Biochemist: What surface does this minibinder cover on its target, a YCII-related domain-containing protein?

The target sequence: MKYVLYYQSAPDVLEKAPIHGPAHRAYWREFLKNGSLLMIGPFANPEEGAMGIFTTREAAEAFAKEDPFVLNGVVTNWLVREWCECVIPE

The starting binder, 90 residues long: SKEEYKKKLVKLIEENAEFFREVLIEWYKLEEGDLEEFEKFFIKKLAKKFGASGEKEKKYYEKLKKMFDALGIEEVLAAMASVFQKLRSQ

Predicted structure:
Amino acid sequence: MKYVLYYQSAPDVLEKAPIHGPAHRAYWREFLKNGSLLMIGPFANPEEGAMGIFTTREAAEAFAKEDPFVLNGVVTNWLVREWCECVIPE
Amino acid sequence: SKEEYKKKLVKLIEENAEFFREVLIEWYKLEEGDLEEFEKFFIKKLAKKFGASGEKEKKYYEKLKKMFDALGIEEVLAAMASVFQKLRSQ
């Protein structure tokens, strides 16, 4: 079981991201370092949003609440979904 | 003057909106660099587009850098956001 945090991008995400990107990256690197965040990144068109994969719901929600992108309006909404991941053999 | 630079910048964004958007997406996907590095990256992309190569590219780079230094990079980003919002409402 994994927990997927989905972000909805603001209309001006592309113009805000260069300003807040450094703080956002420092922030998610801490969650990678402690092991609660497994993968993160924007969709290929960042205006469509982004997602992060977490080991617990609590970590995903804590992440979103203090993320510089959320606090500074780079993204306008978030939600967490439970994901029953399947390992695909080689 | 600063006002003259802003008028030139707005016109440049309006005439090249898709290219400006594409460069912002390219930067976002790099997932690295601070705002100063963003500015250098962005001016280089514009100078290559308008000056192509060699001395013309260098001349455009210097012209754009002078404009961006006078306005400040956050004002440049705000102008982009304003122009993009206007174009989306058309």

Structural biologist: It covers a largely nonpolar helical stretch of the target, including Leu14, Pro18 and Ile19, and a neighbouring patch around Pro42 and Pro46. The target's Glu15, Glu47 and Arg25 add charge. Every structure and binding effect here is computed, and none is measured. Each mutant is built on and compared with the template, the best design so far.

Biochemist: What does mutating the binder's phenylalanine 84 to arginine do to affinity?

Structural biologist: It is predicted to raise it. Phe84, in helix 4, rests against the target's Glu15 without answering its charge. Arginine forms salt bridges with both Glu15 and Glu47, which probably explains the gain. This mutant becomes the template.

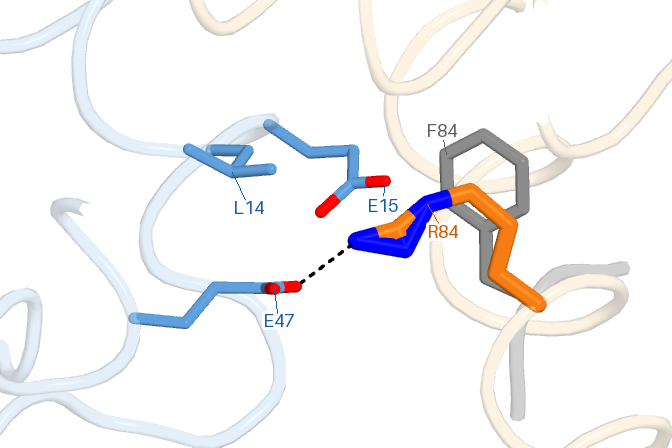
Phenylalanine 84 (old side chain, gray) to arginine (new, orange), with the target's Leu14, Glu15 and Glu47 in blue. The close-ups each come from a single predicted structure, whose polar contacts are dashed; the text goes by what most predictions agree on, which may be fewer bonds.

Biochemist: Does glutamate 31 to glutamine make the association less stable?

Structural biologist: No, predicted stability is about the same. This binder loop residue hydrogen-bonds to the target's Arg25 through its backbone, which glutamine does too. The binder's Lys29 loses a hydrogen bond to the target's Ala44 backbone, at no evident cost. The template stays.

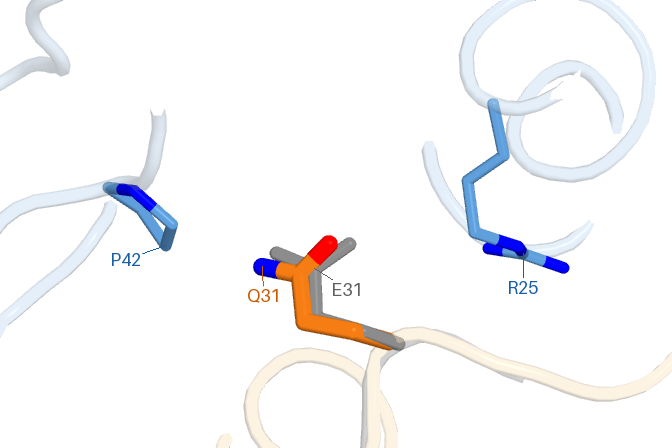
Glutamate 31 to glutamine, with the target's Arg25 and Pro42.

Biochemist: Weaker or stronger: the binder with leucine 77 to lysine?

Structural biologist: Far weaker, in the prediction. Leu77, in helix 4, nestles against the target's Glu15, Pro18 and Ile19. With lysine, the binder cannot be placed reliably. Burying a charge against proline and isoleucine is probably too costly, even with a glutamate nearby.

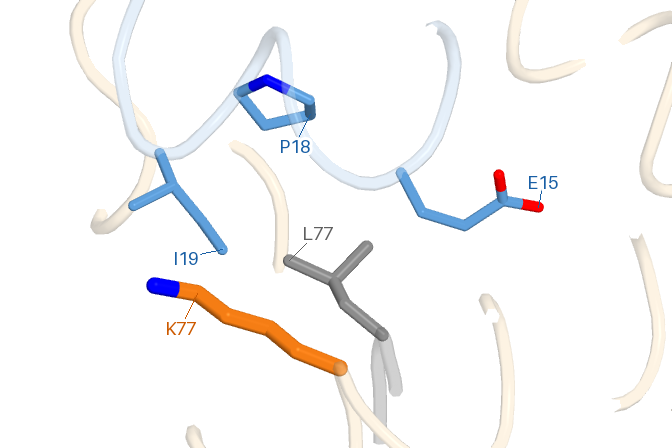
Leucine 77 to lysine, overlaid on the template's pose, with the target's Glu15, Pro18 and Ile19.

Biochemist: How does tyrosine 28 to alanine stack up against the template?

Structural biologist: Roughly level in predicted binding. The ring, on helix 1, lies against the target's Ala17, Pro42 and Pro46, whereas alanine only grazes Pro46. The binder's Lys29 also loses its bond to Ala44. The contacts don't explain why so much can go unmissed. Tyrosine stays.

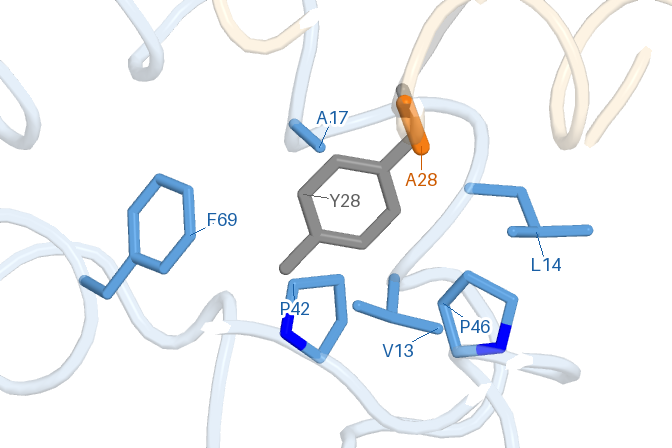
Tyrosine 28 to alanine, with target residues including Ala17, Pro42, Pro46 and Phe69.

Biochemist: Do isoleucine 25 to tyrosine, glutamate 31 to tyrosine and arginine 84 to phenylalanine together compromise binding?

Structural biologist: Yes, severely, as modelled. No dependable arrangement of the complex emerges. Restoring Phe84 gives up both salt bridges, and tyrosine may crowd the space that the binder's Ile25 fills against the target's Leu14 and Pro46. Neither tyrosine is tested alone, so the blame can't be divided.

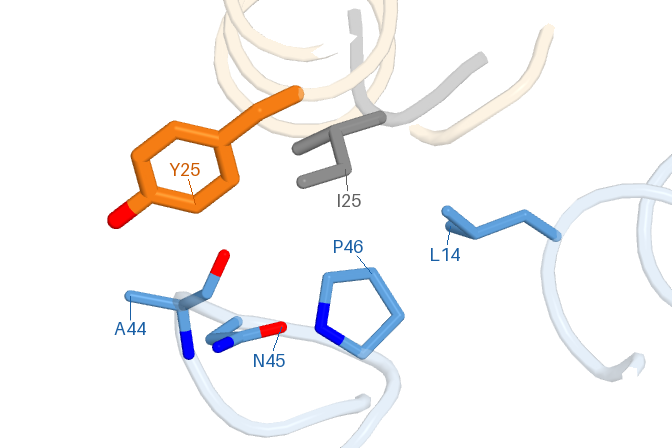
Isoleucine 25 to tyrosine, with the target's Leu14, Ala44, Asn45 and Pro46.

Biochemist: Is the mutant with glutamate 31 to glycine, glutamate 74 to lysine and serine 82 to aspartate an improvement?

Structural biologist: No, it's predicted to be on par. Gly31 trades the backbone bond to the target's Arg25 for a faint touch. In helix 4, Lys74 leans on the target's Ile19 as glutamate does, presumably through its carbon chain, and position 82 makes no lasting contact either way. None is carried forward.

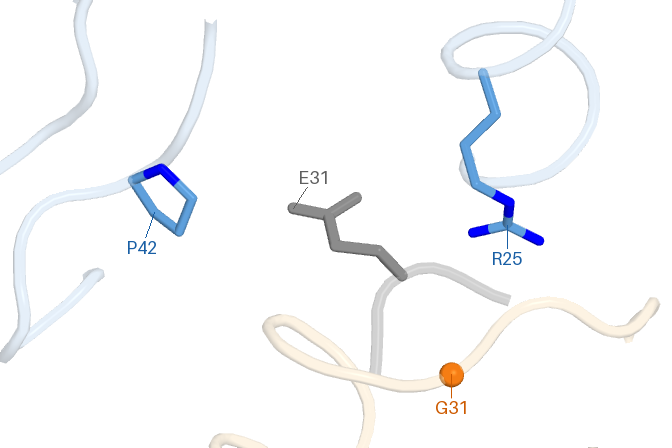
Glutamate 31 to glycine, with the target's Arg25 and Pro42.

Biochemist: What do leucine 24 to tyrosine, glutamate 74 to arginine and alanine 81 to valine do to affinity?

Structural biologist: They sharply reduce predicted affinity, leaving the binder's position uncertain. In the template, Leu24 of helix 1 meets the target's Leu14 and Glu15, Ala81 meets Glu15, and Glu74 meets Ile19. Extra bulk at 24 or 81 could prop the surfaces apart, but no single mutation can be blamed.

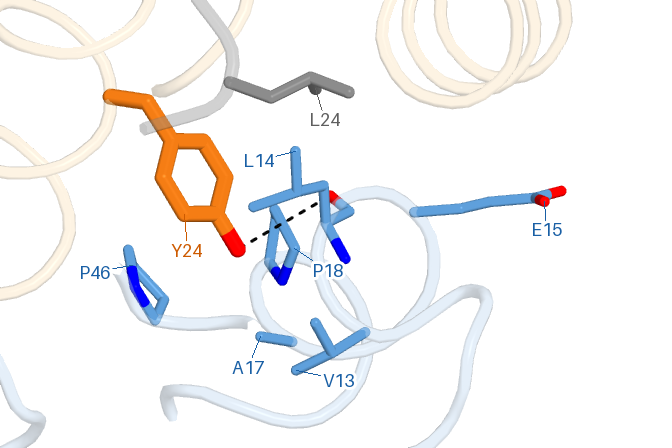
Leucine 24 to tyrosine, with target residues including Leu14, Glu15 and Pro18.

Biochemist: Does leucine 77 to arginine make the association less stable?

Structural biologist: Yes, much less stable, by prediction. Of leucine's three target partners, arginine keeps only Ile19. The binder's Leu24 also lets go of Glu15, and its Leu35 of Pro18 and Ile19. A new salt bridge from the binder's Arg88 to Glu15 doesn't compensate. A long, charged side chain seems to disrupt the surrounding packing.

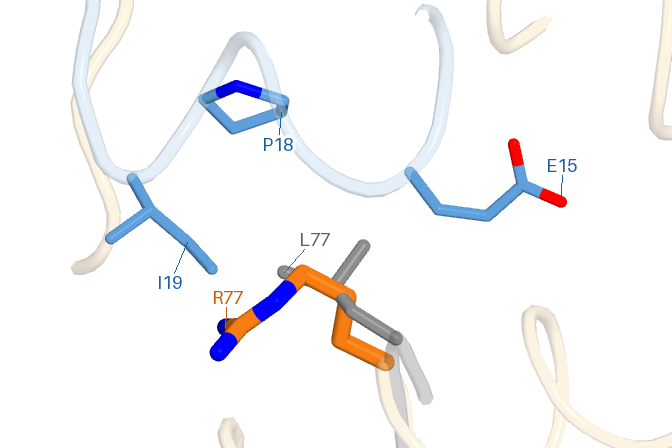
Leucine 77 to arginine, with the target's Glu15, Pro18 and Ile19.

Biochemist: Weaker or stronger with glutamate 32 to aspartate?

Structural biologist: Neither, as computed. Both acids only brush the target's Arg25 from the binder's loop, so shortening the side chain probably has little to disturb. The template is unchanged.

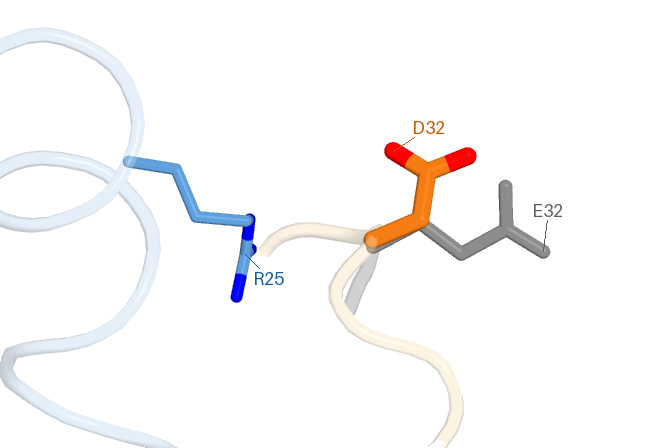
Glutamate 32 to aspartate, with the target's Arg25.

Biochemist: How does tryptophan 27 to valine stack up?

Structural biologist: Behind the template in predicted binding. Trp27, in helix 1, covers the target's Pro18, and aromatic rings pair well with proline. Valine appears too short to reach. The binder's Leu35 also slips off Ile19, and a new bond from its Glu31 backbone to the target's Arg29 doesn't offset the losses.

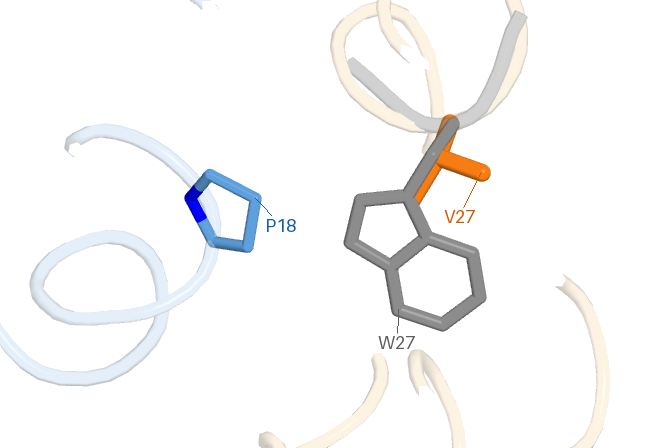
Tryptophan 27 to valine, with the target's Pro18.

Biochemist: Does leucine 35 to tryptophan compromise binding?

Structural biologist: Yes, the prediction is far worse. Like leucine, tryptophan reaches from helix 2 to the target's Pro18 and Ile19. The binder's Glu74 loses Ile19, while its Glu31 backbone bonds to the target's Arg29. These small shifts hardly explain the drop, though the ring may be too bulky for the space.

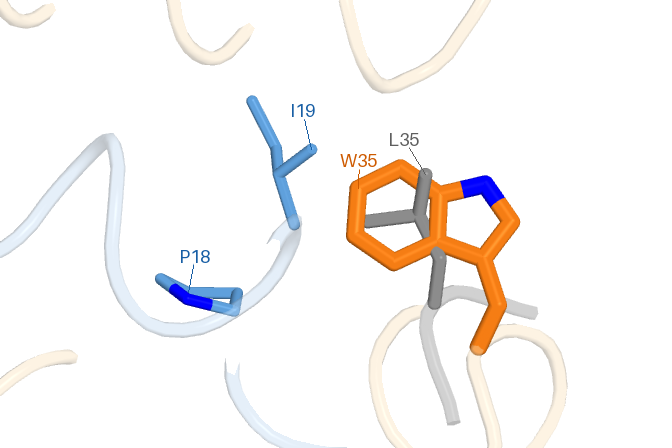
Leucine 35 to tryptophan, with the target's Pro18 and Ile19.

Biochemist: Is leucine 77 to histidine an improvement?

Structural biologist: No, it's a large predicted step backward. Histidine keeps the target's Pro18 and Ile19 and even hydrogen-bonds to the Glu15 backbone, although the binder's Glu74 loses Ile19. Taken with lysine and arginine, this suggests the site wants a nonpolar side chain of leucine's shape more than a polar partner.

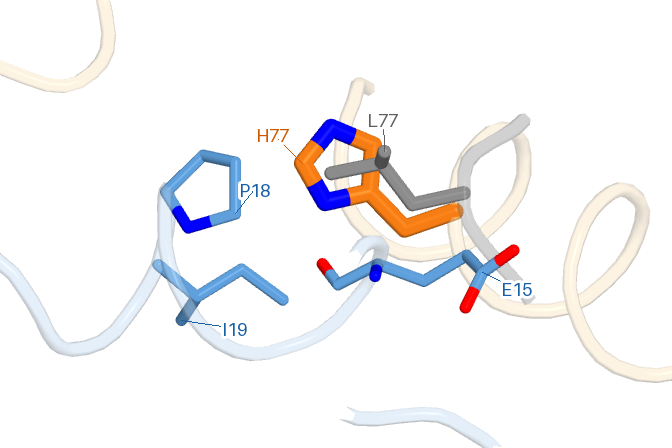
Leucine 77 to histidine, with the target's Glu15, Pro18 and Ile19.

Biochemist: What does lysine 29 to glutamine do to affinity?

Structural biologist: It leaves predicted affinity about where it is. Glutamine, in helix 1, preserves the hydrogen bond to the target's Ala44 backbone but not lysine's packing there, and the binder's Arg21 loses its bond to the target's Asn45. The positive charge seems dispensable, but the template stays.

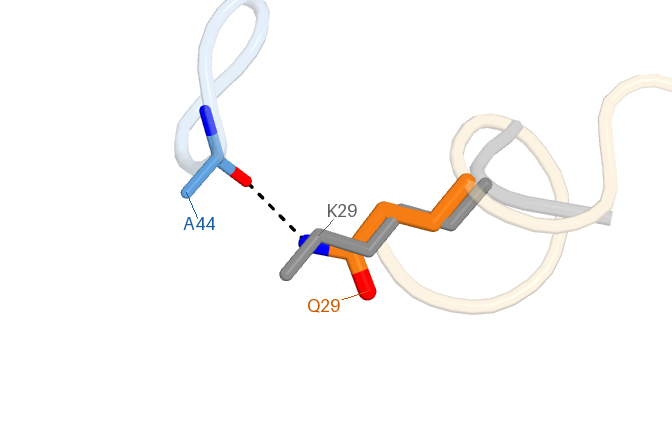
Lysine 29 to glutamine, with the target's Ala44.

Biochemist: Does arginine 88 to alanine make the association less stable?

Structural biologist: No, modelled stability is about the same. Arg88, near the end of helix 4, hydrogen-bonds to the target's Pro11 backbone, and alanine makes no lasting contact. An exposed bond probably gains little over one to water. Arginine is retained.

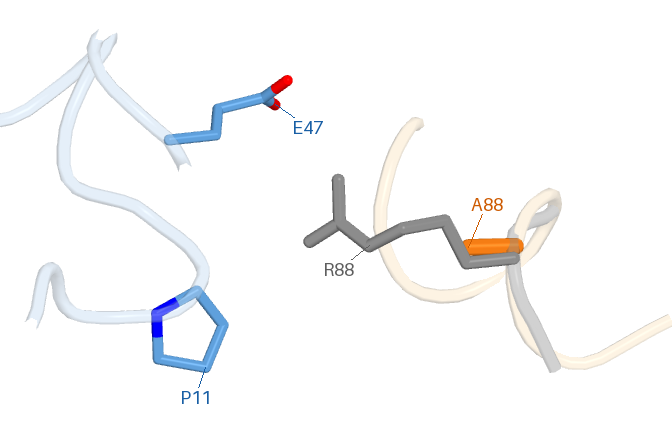
Arginine 88 to alanine, with the target's Pro11 and Glu47.

Biochemist: Weaker or stronger with tyrosine 28 to aspartate, leucine 35 to lysine and arginine 88 to valine?

Structural biologist: Much weaker, as predicted, with no convincing placement on the target. Alanine is tolerated at 28 and 88, but aspartate would bring a charge to the target's Pro42 and Pro46, and lysine another to Pro18 and Ile19. Either could be costly, and this mutant can't separate the three effects.

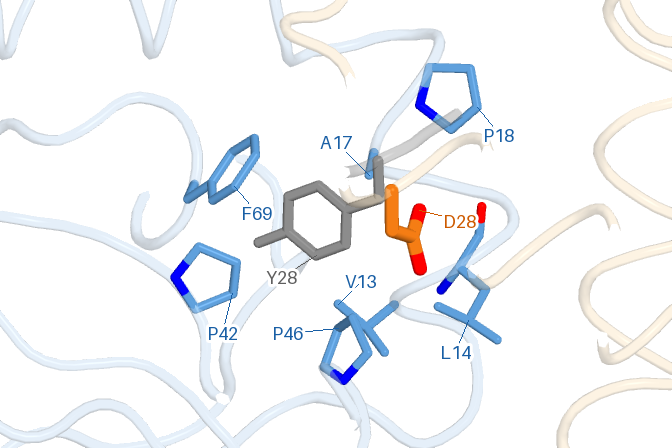
Tyrosine 28 to aspartate, overlaid on the template's pose, with target residues including Ala17, Pro42 and Pro46.

Biochemist: How does the mutant with lysine 29 to leucine, leucine 30 to lysine and methionine 80 to isoleucine stack up?

Structural biologist: Ahead in predicted binding, and it becomes the template. Leu29 gives up the hydrogen bond and lightly skims the target's Pro42, Phe43, Ala44 and Pro46. Position 30 has no persistent contact before or after. In helix 4, Ile80 sits against the target's Glu15, which methionine only grazes. Better nonpolar fit is plausible, but the credit belongs to the trio.

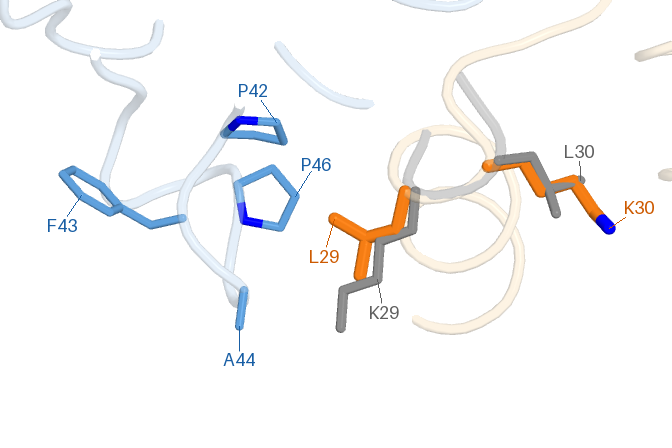
Lysine 29 to leucine and leucine 30 to lysine, with the target's Pro42, Phe43, Ala44 and Pro46.

Biochemist: Does isoleucine 25 to serine compromise binding?

Structural biologist: No, it's predicted to match the new template. Serine keeps the target's Leu14 but loses Pro46, where the binder's Leu29 settles in, perhaps compensating. The binder's Arg21 loses its hydrogen bond to Asn45 and salt bridge to Glu47 without an evident penalty. Isoleucine stays.

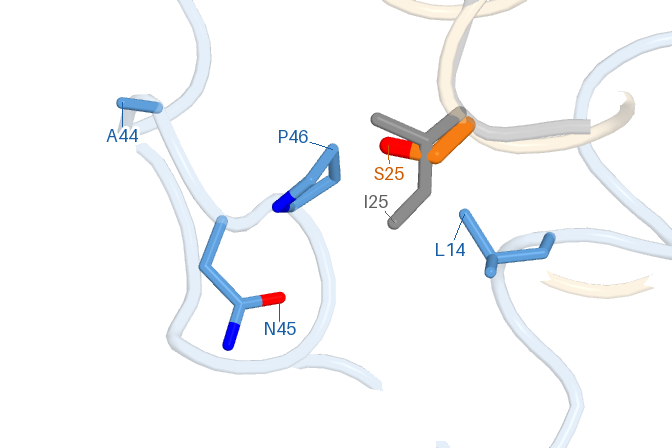
Isoleucine 25 to serine, with the target's Leu14, Ala44, Asn45 and Pro46.

Biochemist: Is the mutant with glutamate 31 to methionine, arginine 84 to alanine and arginine 88 to valine an improvement?

Structural biologist: No, it's a big step backward in the prediction, and the binder shifts. Met31 loses its light contacts, Ala84 merely grazes the target's Leu14, and Val88 exchanges the Pro11 bond for packing against Glu47. The binder's Glu32 now pairs with the target's Arg25, but its Arg21, Leu24 and Ile25 each lose a contact. Losing Arg84's two salt bridges is a likely contributor, though it isn't isolated here.

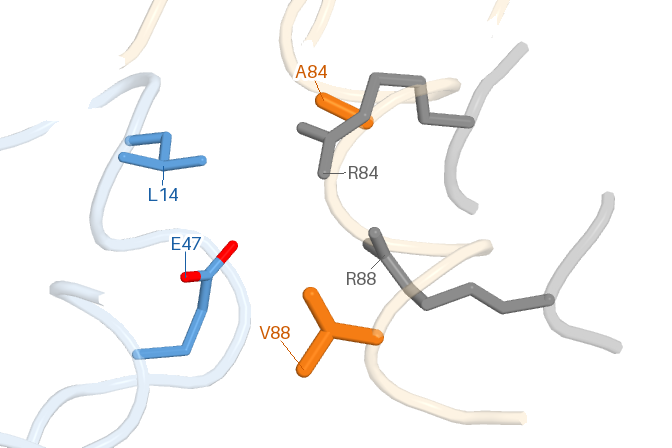
Arginine 84 to alanine and arginine 88 to valine, with the template overlaid on the mutant's pose beside the target's Leu14 and Glu47.

Biochemist: Which design is best overall?

Structural biologist: The one carrying phenylalanine 84 to arginine, lysine 29 to leucine, leucine 30 to lysine and methionine 80 to isoleucine. It is predicted to bind far better than the starting design, with a confidently modelled interface.

Its sequence: SKEEYKKKLVKLIEENAEFFREVLIEWYLKEEGDLEEFEKFFIKKLAKKFGASGEKEKKYYEKLKKMFDALGIEEVLAAIASVRQKLRSQ

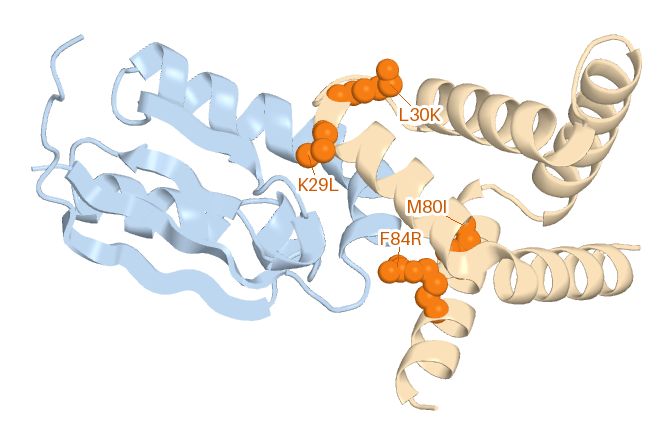
The final complex, with the target pale blue, the binder pale orange and the side chains that differ from the start as orange spheres.

Biochemist: So what does this target want from a binder?

Structural biologist: The predictions favor well-fitted nonpolar cover for the target's Pro18 and Ile19: leucine at binder positions 77 and 35, and a large aromatic such as tryptophan at 27. They also favor arginine at 84, bridging the target's Glu15 and Glu47. Leu29, Lys30 and Ile80 help as a set. Binder positions 31, 32 and 88 tolerate some substitutions, and 25 and 28 can each shrink, so a contact is not necessarily a contribution.

The predictions argue against charged or polar side chains at 77, tryptophan's bulk at 35 and a small residue at 27. Less certainly, because the evidence comes from combined mutations, they discourage enlarging 24, 25 or 81, putting charge at 28 or 35, and trimming 84 to alanine.